Reading the interface between a nanobody and a DUF2218 protein

The surface this nanobody covers is mostly helical, bordered by loops and a little strand, and it mixes hydrophobic side chains with charged and polar ones. It belongs to a DUF2218 domain-containing protein from Alphaproteobacteria.

The target sequence is MTDMANRQQSHAAIATSNASRYLQQLCKHFAHKVEASFDERVGIVRFSIGDCRLLAEDAVLRLALDAPDAEKLVQLRDVVESHLVRFAFRETLSINWLPGGGGAGTLRSP

The starting nanobody is QVQLVESGGGLVQAGGSLRLSCAASGFTISRYVMGWYRQAPGKQRELVAAILLSGSTYYADFVKGRFTISRGNAKNTVYLQMNSLSVEDTAVYYCATLRFDPETGGFYGYWGQGTQVTVSS

Modelled complex:
Amino acid sequence: MTDMANRQQSHAAIATSNASRYLQQLCKHFAHKVEASFDERVGIVRFSIGDCRLLAEDAVLRLALDAPDAEKLVQLRDVVESHLVRFAFRETLSINWLPGGGGAGTLRSP
Amino acid sequence: QVQLVESGGGLVQAGGSLRLSCAASGFTISRYVMGWYRQAPGKQRELVAAILLSGSTYYADFVKGRFTISRGNAKNTVYLQMNSLSVEDTAVYYCATLRFDPETGGFYGYWGQGTQVTVSS
């Protein structure tokens, strides 16, 4: 009954040539409030409602979210989406969340 | 001044359909994550579906493709189209905002009073 299997995961792959820029903007934006660690290619932001891992590839920004429950997962998606949409004021991002952690998101976190 | 009012519930036979509406006043729904929750007698309230600012959606596993959440910005209204209903879907359905403020760490949201959905076999 105390099984941690209730954790909820979601992932997305966003087509953009600005993946590294958005990764760094997101991580920098929250670094003064929460634990964040990043470079040009890999990032993690640890919110109270869950973790957001980012991987910047040449033409894709990959996101992986992990949260304690479905409500927090939806809230975490909203935080990440709303900020990325704001940063991407010159393009329209297509963000399609899928359940699970995603195959490409296996990079070791900090 | 903020109000969420659900409508469209009622009695329906198993296999039937209902469309729930959640009319908002005092705020603009397209600027918020909106969700539908349900609570059956003796059970905890559970998230059914949500729609984010981007239009992307979330559905709980038990929905199994039967429900569709949507947003009519001109009418400031959120909808839940429910198809292939079964007795297990009987519950009070609530419309709500799902707001988390990452700058303060606070949780703030508005809830409707709910609309009853009863599915008979």

All structures and binding changes here are computed by a model, and none is measured. Numbering runs sequentially along each chain, without an antibody scheme. Every swap is in the binder, and each trial is compared with the parent sequence, the best design so far, which changes only when a variant beats it.

Binder Leu52, in CDR2, rests on target Arg77, Asp78 and Glu81, while binder Phe100, in CDR3, meets target Ile49, Gln75 and Val79. Does Leu52Asn with Phe100Trp strengthen, weaken or preserve binding? It weakens it greatly, by this estimate. No reliable pose emerges. Lost hydrophobic contact at 52 or excess bulk at 100 could be responsible.

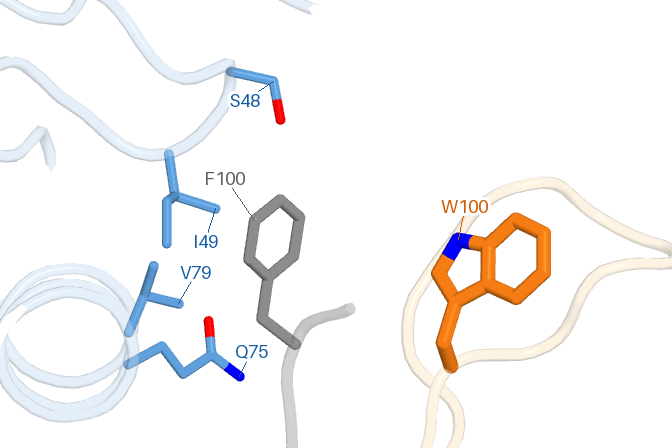
Phe100Trp is overlaid on the parent pose, old side chain gray and new orange, with target Ser48, Ile49, Gln75 and Val79 in blue. The close-ups each come from a single predicted structure, whose polar contacts are dashed; the text follows the consensus of the predictions, so the two can differ.

Phe100Leu alone replaces that same ring beside target Ile49, Gln75 and Val79. Does predicted binding go down? Yes, steeply. The model cannot place this variant with confidence. Leucine is still hydrophobic, so the site probably needs the reach or flat face of a ring.

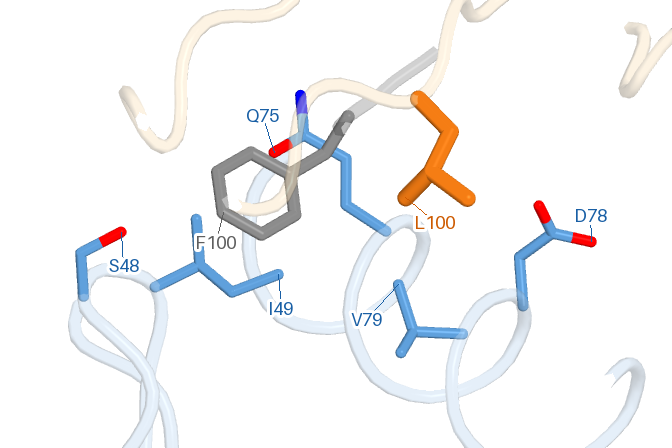
Phe100Leu is shown with target Ile49, Gln75, Asp78 and Val79.

Binder Val33, in CDR1, touches target Asp78, and binder Ser54 hydrogen-bonds to target Glu81. If only improvements are worth keeping, does Val33Ile with Ser54Asp qualify? It doesn't; predicted binding falls sharply. The pose is uncertain, but aspartate may repel Glu81, and isoleucine may crowd its neighbors.

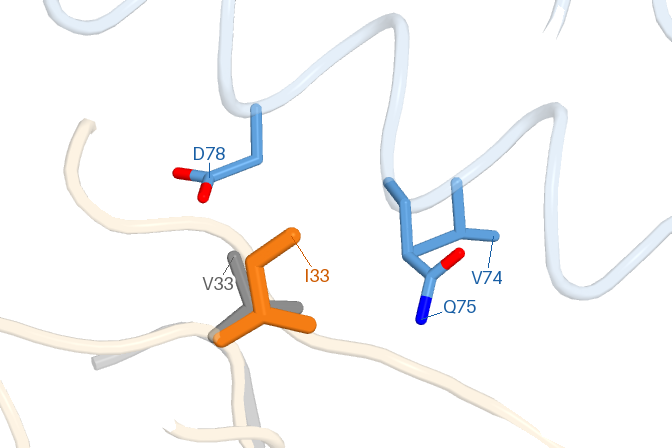
Val33Ile is overlaid on the parent pose beside target Val74, Gln75 and Asp78.

In CDR3, Pro102 sits against target Phe30, Phe47 and Val79, and binder Phe107 against target Ile49 and Gln75. What is the best estimate for Pro102Asn with Phe107Tyr? Binding weakens, by this estimate, and no dependable structure results. Both swaps bring polar groups toward hydrophobic surface, where shedding water may cost more than new contacts repay.

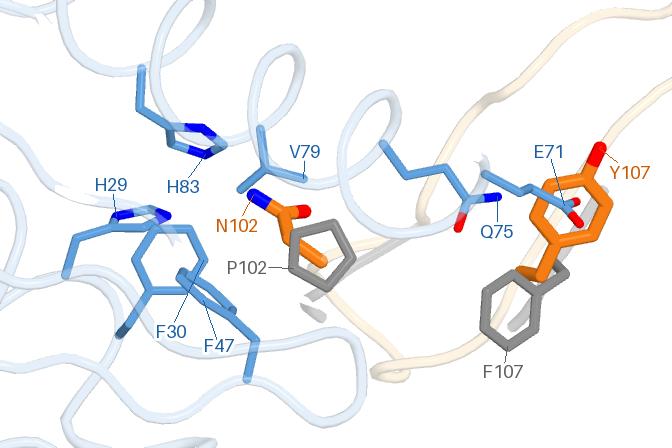
Pro102Asn and Phe107Tyr appear with target Phe30, Phe47, Gln75 and Val79.

Ser54Glu changes the binder's hydrogen-bond partner for target Glu81, and Leu98Met changes a CDR3 contact with target Val74. Is binding expected to drop? Yes, by a large margin. With the pose unresolved, repulsion between the glutamates is a plausible cause, though the flexible methionine may contribute.

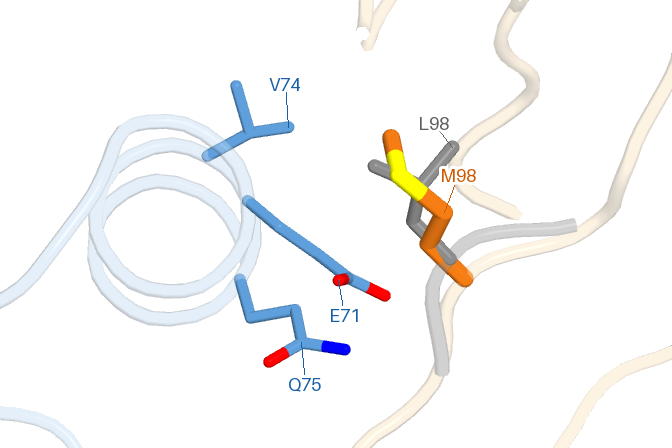
Leu98Met is overlaid on the parent pose near target Glu71, Val74 and Gln75.

In CDR2, Thr57 only grazes target Arg77, while its neighbor Tyr58 covers target Ala70 and Val74. Does Thr57Tyr with Tyr58Arg earn a place? It doesn't; modelled binding is far weaker. There is no trustworthy pose, but a positive charge near Arg77 or a bulky ring at 57 could be unwelcome.

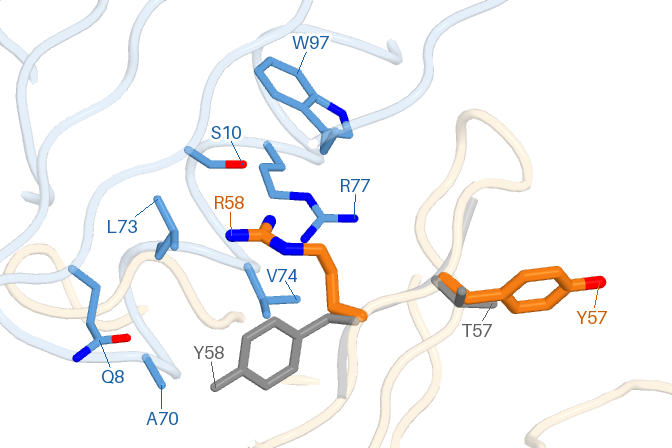
Thr57Tyr and Tyr58Arg are overlaid on the parent pose with target Ala70, Val74, Arg77 and Trp97.

Tyr58Phe removes a hydroxyl beside target Ala70 and Val74, and Pro102Lys replaces the proline facing target Phe30, Phe47 and Val79. Does binding strengthen, weaken or hold? It weakens greatly, by this estimate. The binder's placement is unclear. Burying a long, charged lysine in a hydrophobic patch seems the likelier problem, although the swaps are not separated.

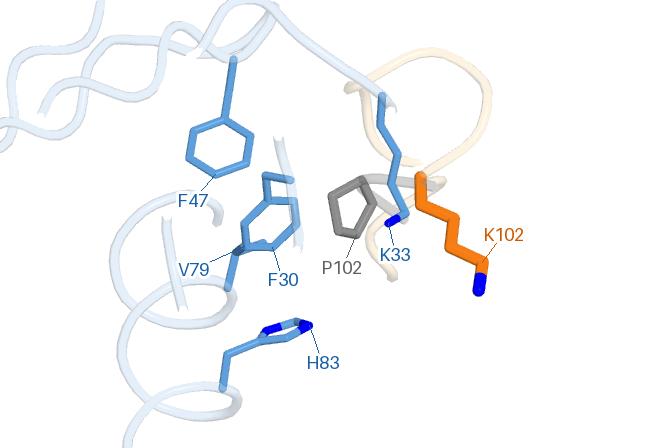
Pro102Lys is shown among target Phe30, Lys33, Phe47, Val79 and His83.

Binder Ala50, in CDR2, sets its methyl group against target Val74. After Ala50Ile, does predicted binding go down? Yes, a long way, and the model settles on no convincing pose. The gap probably fits only a small side chain, so added hydrophobic bulk would push the surfaces apart.

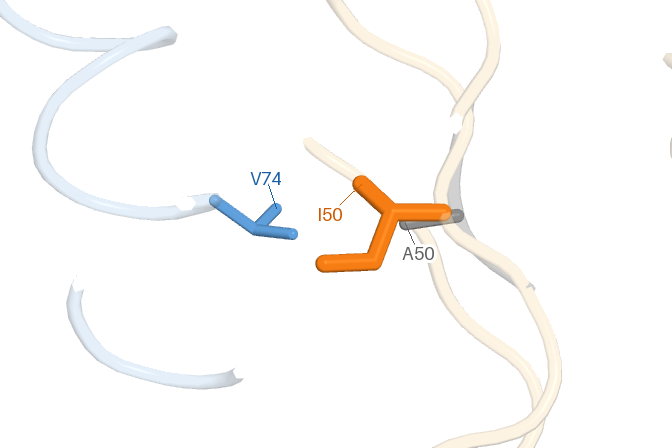
Ala50Ile is overlaid on the parent pose next to target Val74.

Binder Leu53, in CDR2, scarcely reaches target Asp78, while binder Phe107 leans on target Ile49 and Gln75. Does Leu53Met with Phe107Val qualify as an improvement? It qualifies; predicted binding rises greatly, and both swaps enter the parent sequence.

Met53 lies against target Ser82 and Val85, and its backbone hydrogen-bonds to target Glu81. Val107 just brushes Gln75. Binder Arg99 gains a salt bridge to target Asp78, and binder Phe100 trades target Gln75 for Phe47, while binder Tyr37 loses its hydrogen bond to target Glu71. A longer reach at 53 and less bulk at 107 may let the binder reseat, but neither swap can take sole credit.

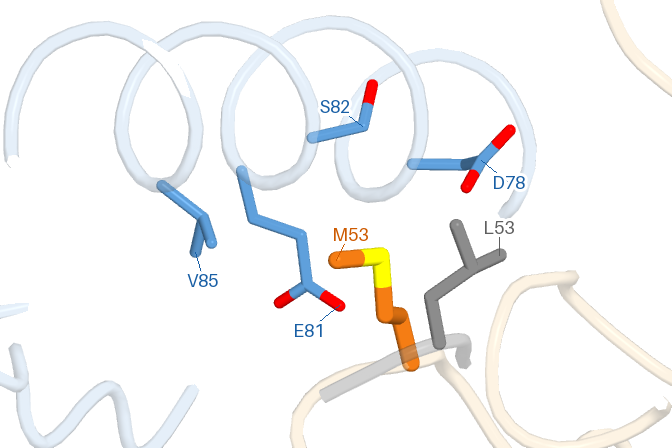
Leu53Met appears with target Asp78, Glu81, Ser82 and Val85.

Binder Phe100 now touches target Phe47 and Ile49. Does Phe100Tyr strengthen, weaken or preserve binding? It strengthens it, by this estimate, and is carried forward.

The ring keeps those contacts and adds target Gln75 and Val79. Tyr100 hydrogen-bonds to the side chain and backbone of target Ser48, and the backbones of binder Tyr100 and Leu98 bond to Gln75. Tyrosine probably suits the site because it keeps the six-membered ring, unlike leucine or the larger double ring of tryptophan, while offering a hydroxyl to the polar rim.

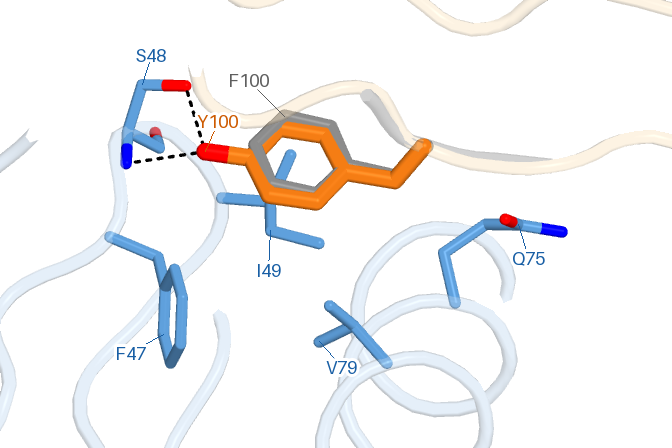
Phe100Tyr is shown with target Phe47, Ser48, Ile49, Gln75 and Val79.

Val33Gly removes the binder side chain that meets target Asp78. Does computed binding fall? Yes, it falls. Gly33 makes a backbone hydrogen bond to Asp78, but the binder loses the Arg99 salt bridge, the Leu98 bond to target Gln75 and the Ala50 contact with target Val74. Valine seems to brace the surrounding interface.

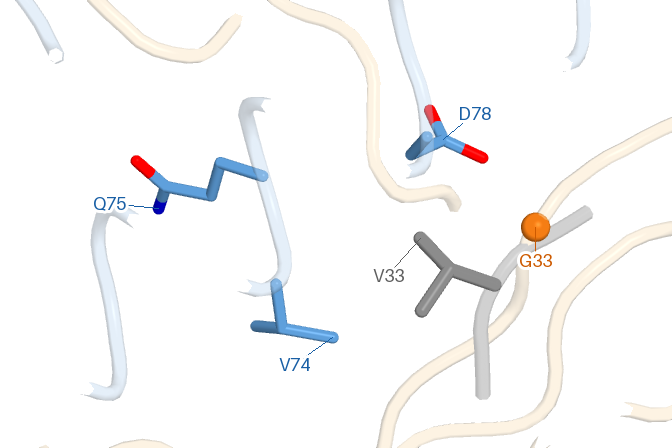
Val33Gly appears beside target Val74, Gln75 and Asp78.

Binder Ser54 now bonds to target Glu81 through both side chain and backbone, and touches target Ile95. Is Ser54His worth keeping? It isn't; predicted binding drops sharply. Histidine lies against target Ser82 and Val85 instead, and binder Leu52 and Met53 also lose their hold on Glu81. A small hydrogen-bond donor appears to fit best, consistent with the earlier aspartate and glutamate variants.

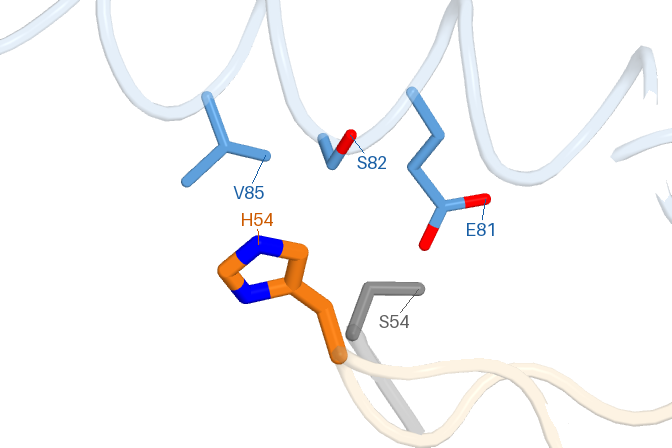
Ser54His is shown with target Glu81, Ser82 and Val85, the parent binder overlaid on the variant's pose.

Binder Tyr58 covers target Ala70 and Val74, and binder Pro102 now meets target Phe30, Lys33 and Phe47. Which way does Tyr58Gln with Pro102Ala move binding? It strengthens, by this estimate, and both swaps join the parent sequence.

Gln58 hydrogen-bonds to target Arg77 and the backbone of Ala70 and Val74, and rests against Leu73 and Val74. Ala102 keeps the proline's partners. Binder Leu47, in the framework, gains a backbone bond to target Glu71, although binder Leu52 and Tyr100 lose some packing. The amide's ability to both donate and accept hydrogen bonds may explain the gain, but alanine could contribute too.

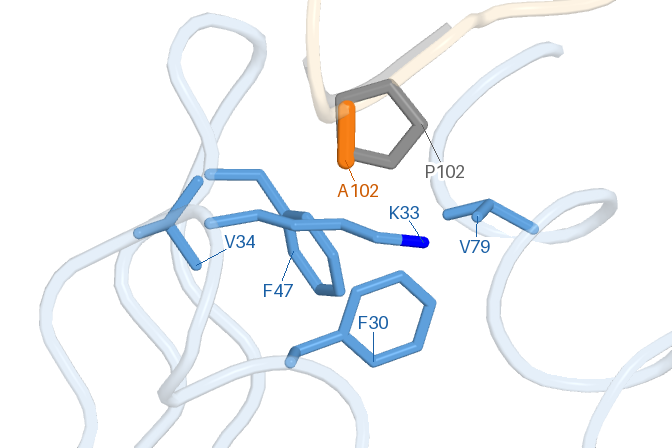
Pro102Ala appears among target Phe30, Lys33, Val34, Phe47 and Val79.

Gln58Arg replaces the amide bonded to target Ala70, Val74 and Arg77, and Ala102Asn alters the contact with target Phe30, Lys33 and Phe47. Does predicted binding go down? Yes, severely, leaving no credible pose. Arginine may repel Arg77, and asparagine may suit the aromatic patch poorly. Both appear in earlier losing pairs, but neither is tested alone.

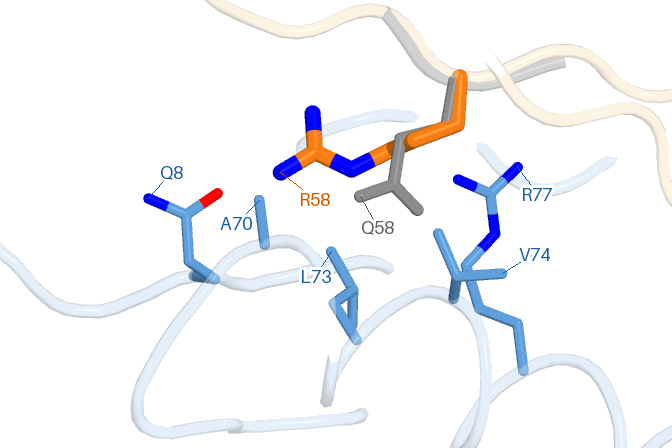
Gln58Arg is overlaid on the parent pose with target Ala70, Leu73, Val74 and Arg77.

Binder Ser56 touches target Trp97 and bonds to its backbone, while binder Gln58 holds target Ala70, Leu73, Val74 and Arg77. Does Ser56Asp with Gln58Tyr make the cut? It doesn't; expected binding is far lower. Asp56 only skims target Ile95, Asn96 and Trp97, and Tyr58 covers Ala70 and Val74 without hydrogen bonds. Binder Leu47 also loses its bond to target Glu71. These lost bonds probably outweigh the contacts gained elsewhere.

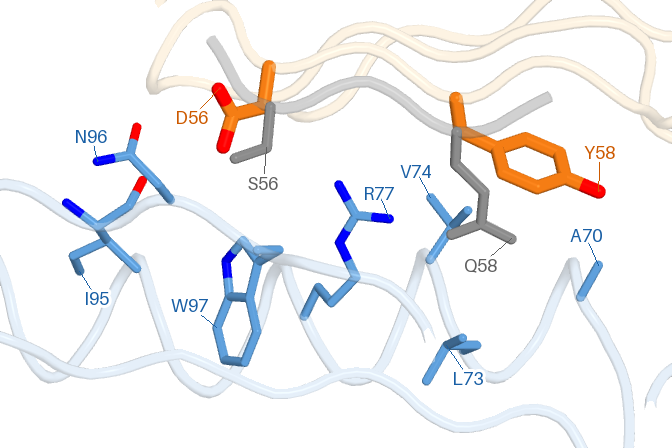
Ser56Asp and Gln58Tyr are shown with target Ala70, Val74, Arg77, Ile95, Asn96 and Trp97.

Val33Ile enlarges the binder side chain against target Asp78, and Tyr100Phe removes the hydroxyl bonded to target Ser48. Is binding strengthened, weakened or preserved? It is much weakened, by this estimate, and the pose is in doubt. Phenylalanine already trails tyrosine at 100, so the missing hydroxyl likely matters; isoleucine's share is unknown.

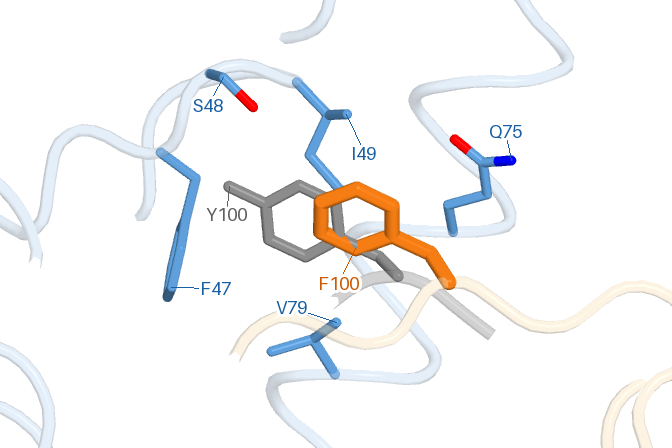
Tyr100Phe appears with target Phe47, Ser48, Ile49, Gln75 and Val79.

Binder Val107 now sits against target Gln75. After Val107Asn, is binding predicted to fall? Yes, steeply. Asn107 forms a hydrogen bond to Gln75, but binder Leu47 loses its backbone bond to target Glu71, and binder Met53 and Ser54 lose theirs to target Glu81. The local gain may shift the whole binder at the expense of distant contacts.

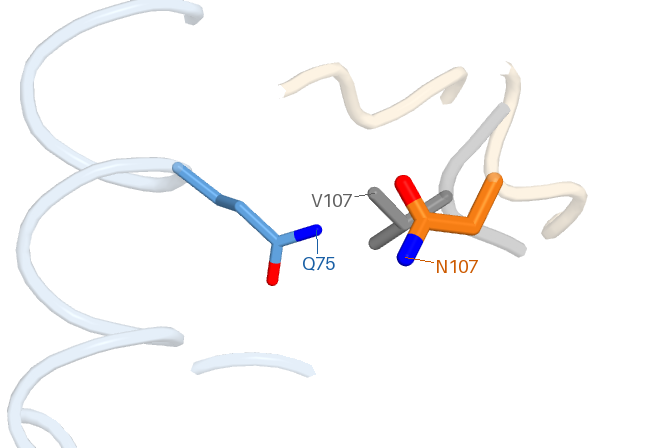
Val107Asn is shown beside target Gln75.

The best design overall carries Leu53Met, Tyr58Gln, Phe100Tyr, Pro102Ala and Phe107Val. Its predicted binding is far better than the start's, and its interface is modelled with confidence.

Its sequence is QVQLVESGGGLVQAGGSLRLSCAASGFTISRYVMGWYRQAPGKQRELVAAILMSGSTQYADFVKGRFTISRGNAKNTVYLQMNSLSVEDTAVYYCATLRYDAETGGVYGYWGQGTQVTVSS

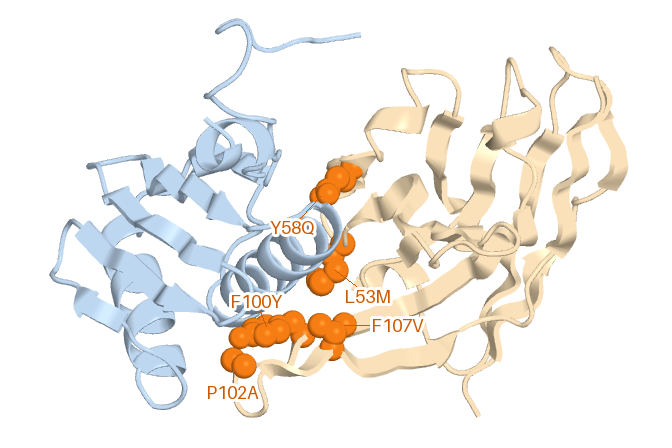
The whole complex shows the target in pale blue and the binder in pale orange, with side chains that differ from the start as orange spheres.

The predictions favor a binder that grips the target helix from Ala70 to Val85 with both CDR2 and CDR3. In CDR3, they favor tyrosine at 100, its ring against target Phe47, Ile49 and Val79 and its hydroxyl at Ser48, with binder Arg99 paired to target Asp78. Compact nonpolar side chains suit 102 and 107.

In CDR2, the favored design has methionine at 53 reaching target Val85, small serines at 54 and 56 bonding to target Glu81 and Trp97, and glutamine at 58 linking target Arg77 with the helix backbone. Binder Val33, Leu47, Ala50 and Leu52 supply close nonpolar support.

Single swaps argue against bulk at 50 or 54, glycine at 33, losing the ring at 100 and asparagine at 107. Paired swaps suggest, less firmly, avoiding acids at 54 or 56, arginine at 58, and polar or charged side chains at 102.